User: The target is the DUF3820 family protein from Fulvivirga.

Target sequence: MDGIDMNKARQEMAELLEYRMPFGKYKGTKLMKLPVDYLVWFKQNGFPAGKLGRYLQIVLEFKG

Starting minibinder sequence: SIDLPADVESLSVSVRMDGGRKQVEVRVEVDGKKYRFVAKKGFGVLITRPDGKTYFFSEDDESEVDLSPLSPEEKELAKKVLKAIQKLLQ

A model of the two together, with the target as the first chain:
Amino acid sequence: MDGIDMNKARQEMAELLEYRMPFGKYKGTKLMKLPVDYLVWFKQNGFPAGKLGRYLQIVLEFKG
Amino acid sequence: SIDLPADVESLSVSVRMDGGRKQVEVRVEVDGKKYRFVAKKGFGVLITRPDGKTYFFSEDDESEVDLSPLSPEEKELAKKVLKAIQKLLQ
């Protein structure tokens, strides 16, 4: 396994699964529950910098 | 320092329907720096800075909006553009 910290990867996946949208229409909704059209909007116009954007991109890959 | 809209070097505003929701795009150039704002009714606002990094904000004044990644001048620009976007989305 090239350069992967398995403990850190496990922590981030666990955090991602419980991560909730911080504001907007879907505030409080787990990212995994977000509609695909909402996630596609971020892809079309840019995922936000930081943790939120990384997690949104991963979630879209799972759902789409 | 930057005052809107008198100090902008270029401004492009488009409004369209996207998936049954109104979407507004504002491209503004100030001091040789290009900014892009994209807002979709009910989704929020995305701001792309000249370095290509994008930041997500609420379209709603009552939501907490963390503008800390922006410089003081960029915050003032963003606040004025966001007010205009809110009117266009109504």

Model: Every structure and binding outcome here is predicted from a modeled interface, not measured.

User: What happens with binder mutations Ser10Ala in strand 1 and Leu67Glu in helix 1?

Model: Neither original residue keeps steady contact with the target. The variant outperforms the start in silico and becomes the current lead. Binder Glu67 and Glu64 now rest against target Phe23, and binder Phe56 reaches target Gly24, while binder Thr54 leaves target Gly46. Fuller coverage of the Phe23 ring may explain the gain, but neither mutation can be credited alone.

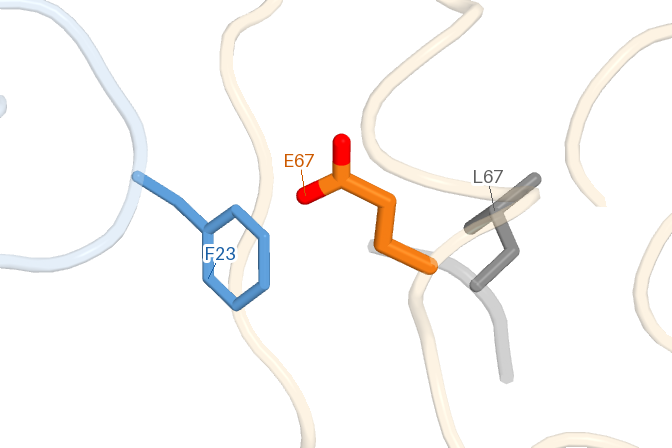
Leu67Glu near target Phe23, with the old binder overlaid on the new pose, the old side chain gray, the new orange and the target blue. These views use one predicted model apiece and draw its polar contacts as dashes; only those that persist from model to model count as bonds in the text.

User: What about Gly44Pro in strand 4?

Model: The glycine only grazes target Trp41. Proline is expected to hurt greatly, so it is dropped. It meets target Phe23 and Phe42, but the pose shifts, and binder Phe43 loses its backbone hydrogen bond to target Tyr38. Proline's constrained backbone probably suits this strand poorly.

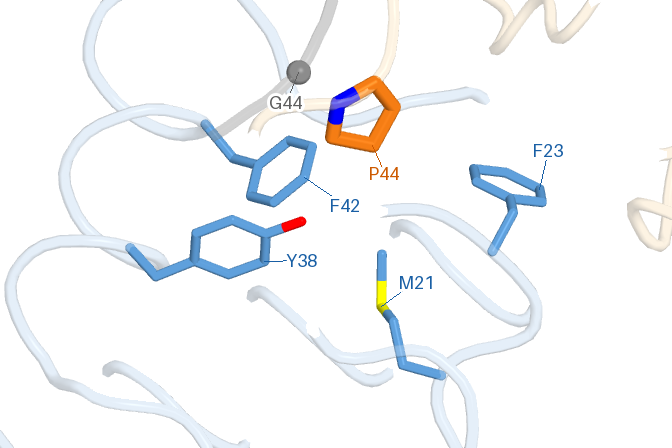
Gly44Pro with target Met21, Phe23, Tyr38 and Phe42.

User: And Gly42Glu, in a binder loop?

Model: This glycine just brushes target Lys25. The variant is predicted to match the current lead, which stays. Glutamate forms a salt bridge with Lys25, while binder Arg36 loses a hydrogen bond to the backbone of target Asn45. The two changes may cancel.

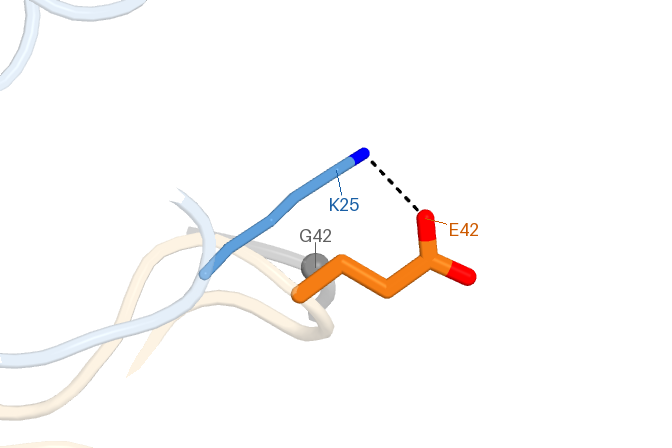
Gly42Glu beside target Lys25.

User: How do Phe43Met in strand 4 and Ser58Tyr in a loop fare together?

Model: Binder Phe43 lies against target Asp37, Tyr38 and Trp41, and binder Ser58 against target Gly24. The pair underperforms badly in silico and is discarded. Methionine keeps the backbone bond and both aromatic neighbors but loses Asp37, while tyrosine adds target Lys25. Losing the Phe43 ring may be costly, though the two effects cannot be separated.

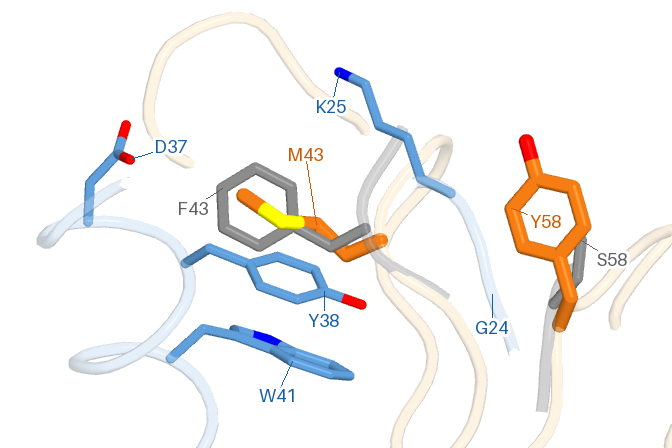
Phe43Met and Ser58Tyr with target Gly24, Lys25, Asp37, Tyr38 and Trp41.

User: What does Lys40Arg do in strand 3?

Model: The lysine leans on target Trp41. Little change is predicted, and the current lead stands. Arginine makes the same contact, so one long, positive side chain apparently serves like the other.

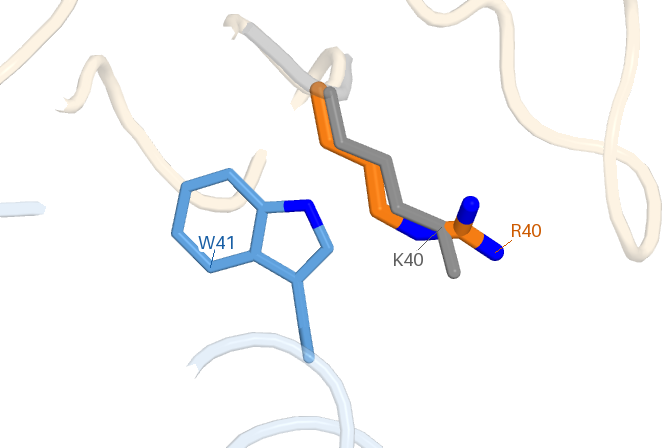
Lys40Arg beside target Trp41.

User: And Gln23Lys in strand 2?

Model: The glutamine hydrogen-bonds to target Trp41. Lysine is expected to hurt and is not kept. It bonds to target Asn45 instead. Glutamine can both donate and accept hydrogen bonds, whereas charged lysine only donates, which may suit this spot less well.

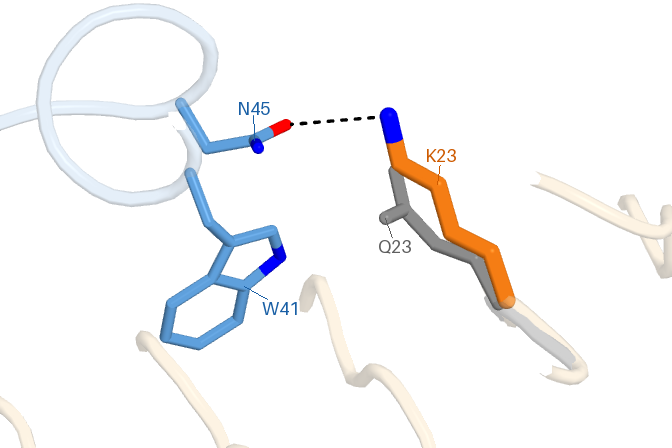
Gln23Lys with target Trp41 and Asn45.

User: How about Lys53Leu in strand 5?

Model: The lysine makes only glancing contact with target Ala49. In silico the variant ties with the current lead and is set aside. Leucine settles against Ala49, but covering so small a side chain probably adds little.

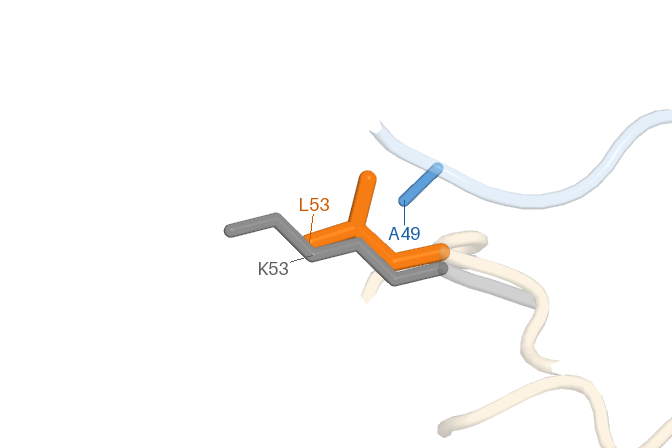
Lys53Leu beside target Ala49.

User: What if Gly42Lys in the loop accompanies Leu46Gly in strand 4?

Model: Binder Gly42 skims target Lys25, while binder Leu46 nestles against target Trp41, Phe42 and Asn45. This variant underperforms by a wide margin in silico and is dropped. The new lysine still hardly reaches Lys25, position 46 loses all steady contact, and binder Phe56 parts from target Met21 and Gly24. A gap in the hydrophobic packing is a plausible cause, although neither mutation is isolated.

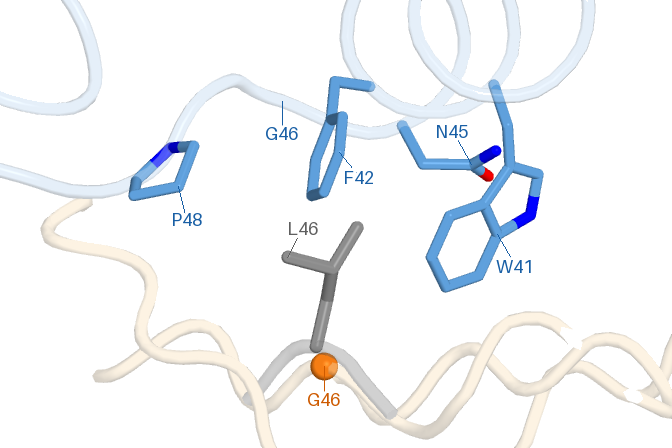
Leu46Gly with target Trp41, Phe42, Asn45, Gly46 and Pro48.

User: What comes of Ala39Ile in strand 3?

Model: The alanine scarcely meets target Trp41. The mutation is predicted to be neutral and is left out. Isoleucine finds no lasting contact, though neighboring binder Val38 gains one with Trp41. Side chains alternate sides along a strand, so this one may point away from the target.

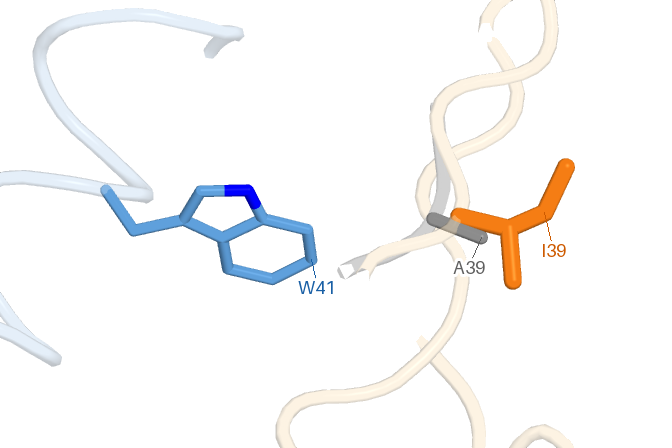
Ala39Ile with target Trp41.

User: And Lys40Glu, in the same strand?

Model: The lysine lies against target Trp41 without a hydrogen bond. Glutamate is expected to help, and this variant becomes the current lead. It keeps the packing and adds a hydrogen bond to Trp41. Meanwhile binder Gln23 moves its bond from Trp41 to target Asn45, and binder Phe43 leaves target Asp37. The likely advantage is that a carboxylate can accept a bond from the indole NH, which lysine and arginine side chains cannot.

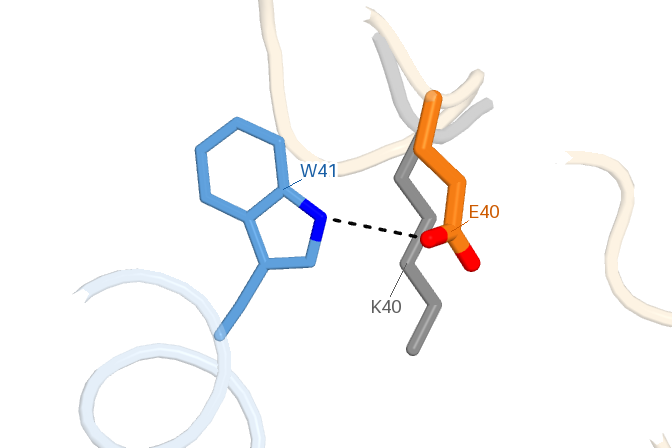
Lys40Glu beside target Trp41.

User: What does Lys53Ile do in strand 5?

Model: In the current lead, this lysine rests on target Ala49. The prediction is essentially unchanged, so lysine stays. Isoleucine only grazes Ala49 and binder Tyr55 loses it, while other contacts appear, including binder Phe57 with target Phe23. As with leucine, extra hydrophobicity here seems to bring no net benefit.

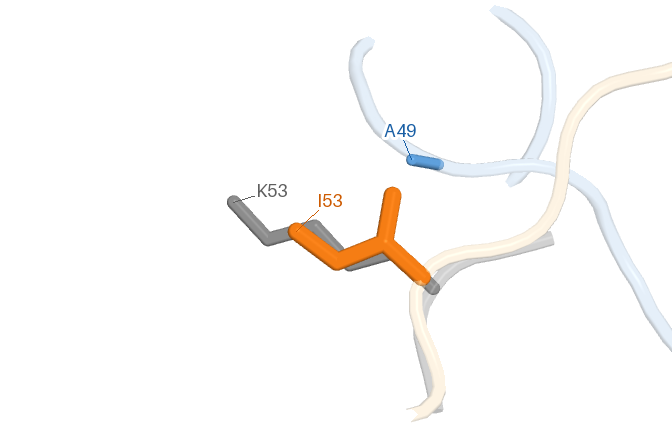
Lys53Ile beside target Ala49.

User: How does Gly42Pro fare in the loop?

Model: The glycine lightly touches target Lys25 and Tyr38. Proline underperforms severely in silico and is discarded. It presses against Lys25, and binder Phe43 regains target Asp37 but loses its backbone hydrogen bond to Tyr38. Gly44Pro breaks the same bond, suggesting that backbone geometry around Phe43 matters.

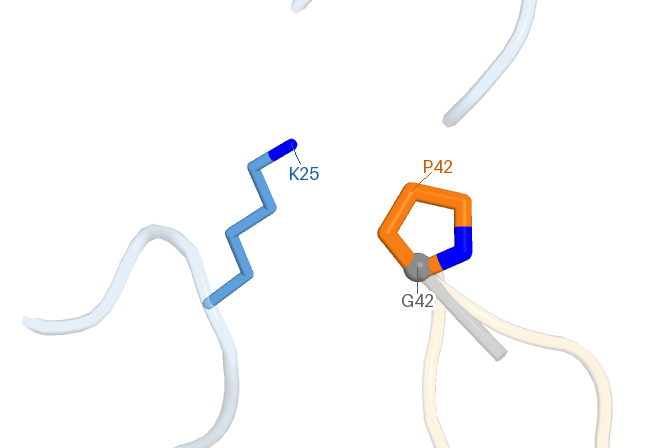
Gly42Pro beside target Lys25.

User: What about Glu67Ala in helix 1?

Model: The glutamate sits against target Phe23. Alanine performs about equally in silico, and the current lead is retained. It still touches Phe23, so this contact seems to need neither a charge nor a long side chain.

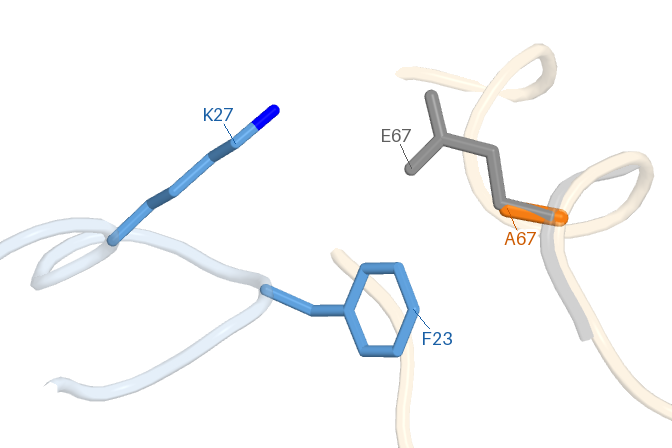
Glu67Ala with target Phe23 and Lys27.

User: And Ser68Leu, in the adjoining loop?

Model: The serine has no stable target contact. This variant outperforms the current lead in silico and replaces it. Leucine reaches target Phe23, joining binder Phe56, Glu64 and Glu67, although binder Thr54 loses target Pro48. The larger nonpolar side chain probably shields more of the Phe23 ring from water.

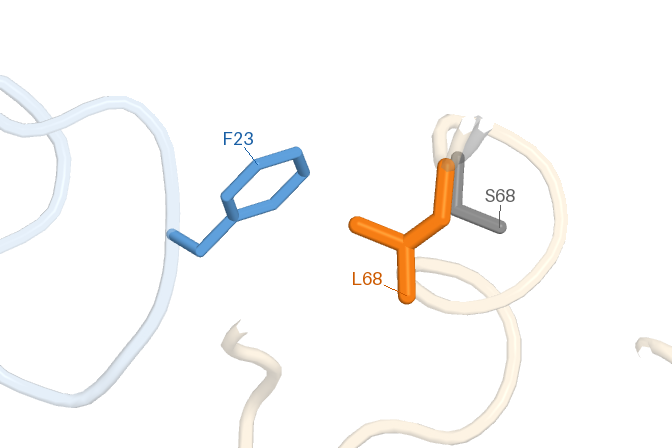
Ser68Leu beside target Phe23.

User: What happens with Leu46Tyr in strand 4?

Model: The leucine contacts target Trp41, Phe42 and Asn45. Tyrosine is expected to hurt a great deal, so leucine stays. It keeps Trp41 and Asn45 but misses Phe42, and binder Gln23 and Val38 both lose Asn45. The long, polar-tipped ring probably fits poorly in the space leucine fills.

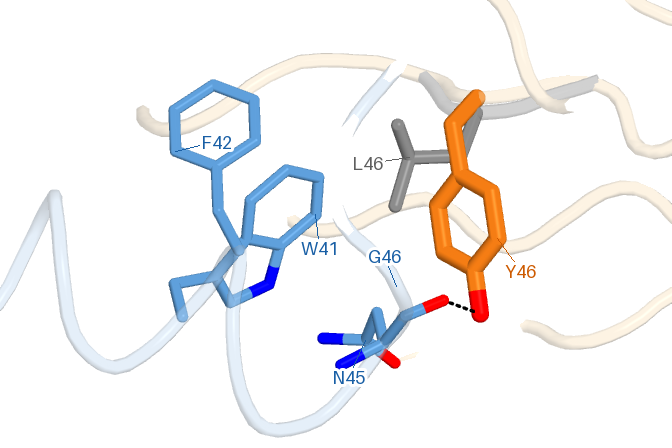
Leu46Tyr with target Trp41, Phe42, Asn45 and Gly46.

User: How about Phe43Met in strand 4 with Glu64Ala in helix 1?

Model: Binder Phe43 lies against target Tyr38 and Trp41, while binder Glu64 touches target Phe23 and hydrogen-bonds to the backbone of target Gly24. In silico the pair underperforms heavily, and neither is kept. Methionine retains the same partners, but alanine has none, and binder Glu67 also slips off Phe23. Either mutation could be responsible, though both variants containing Phe43Met fare very poorly.

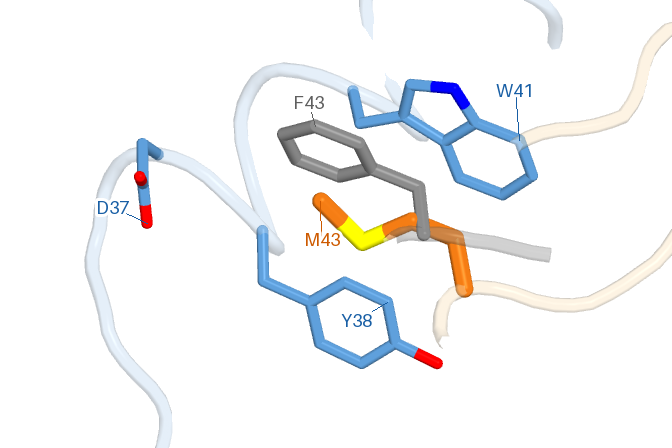
Phe43Met with target Asp37, Tyr38 and Trp41.

User: And Phe43Leu on its own?

Model: Besides touching those two target rings, the phenylalanine makes a backbone hydrogen bond to Tyr38. Leucine is expected to hurt and is not adopted. It still meets Tyr38 and Trp41, but the bond disappears. An aromatic side chain may fit these neighbors better and help position the backbone.

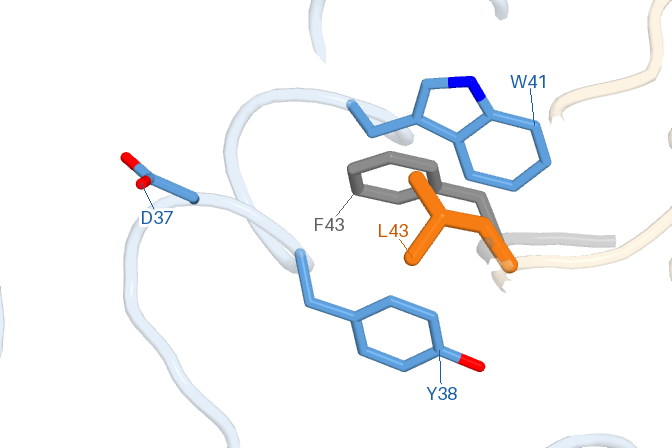
Phe43Leu with target Asp37, Tyr38 and Trp41.

User: What does Phe56Leu do in strand 5?

Model: The phenylalanine spans target Met21, Phe23, Gly24, Trp41 and Phe42. The variant underperforms in silico, leaving the current lead in place. Leucine keeps the aromatic partners but loses Met21 and Gly24, and binder Gln23 no longer bonds to target Asn45. It is probably too small to cover the whole patch.

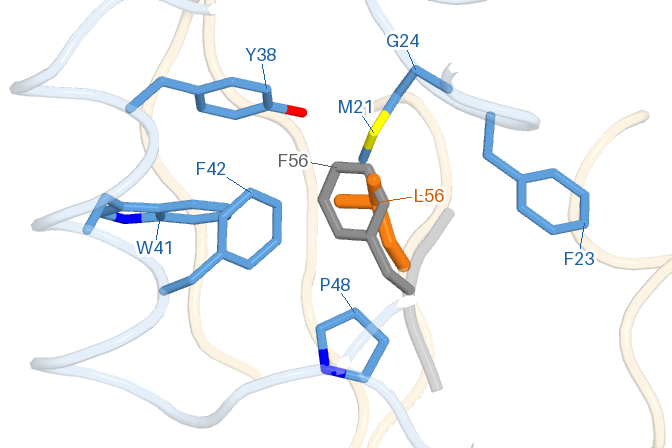
Phe56Leu with target Met21, Phe23, Gly24, Tyr38, Trp41, Phe42 and Pro48.

User: Which design is best overall, and what does this target want from a binder?

Model: The best carries Ser10Ala, Lys40Glu, Leu67Glu and Ser68Leu. It far outperforms the start in silico, and its interface is predicted with confidence.

Final sequence: SIDLPADVEALSVSVRMDGGRKQVEVRVEVDGKKYRFVAEKGFGVLITRPDGKTYFFSEDDESEVDELPLSPEEKELAKKVLKAIQKLLQ

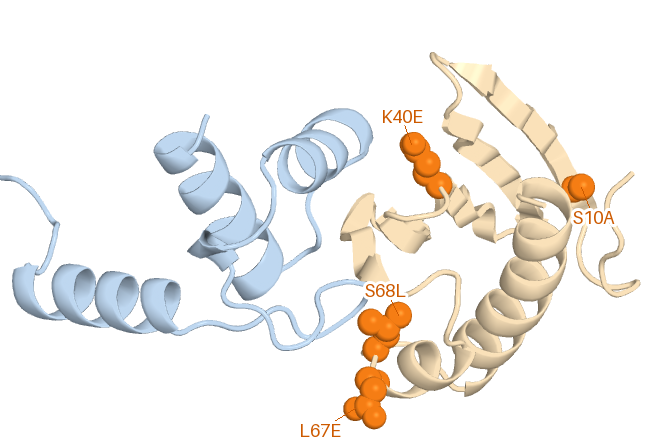
The final complex, with the target pale blue, the binder pale orange and side chains that differ from the start as orange spheres.

The predictions favor close hydrophobic packing on the target's aromatic residues: binder Phe43 against target Tyr38 and Trp41, binder Leu46 against target Trp41 and Phe42, and binder Phe56 bridging from that pair to target Met21 and Phe23. Around this core, they favor a hydrogen-bond acceptor at binder position 40 for target Trp41, glutamine over lysine at binder position 23, and a nonpolar side chain at binder position 68 for target Phe23. Binder Glu64 also covers that ring, though its own contribution is not isolated.

Binder positions 39, 53 and 67 tolerate the alternatives tried, and a salt bridge to target Lys25 brings no predicted net gain. The predictions disfavor proline on either side of binder Phe43, whose backbone bond to target Tyr38 appears worth preserving. They also argue against replacing either core phenylalanine with leucine, or binder Leu46 with tyrosine or, less certainly, glycine.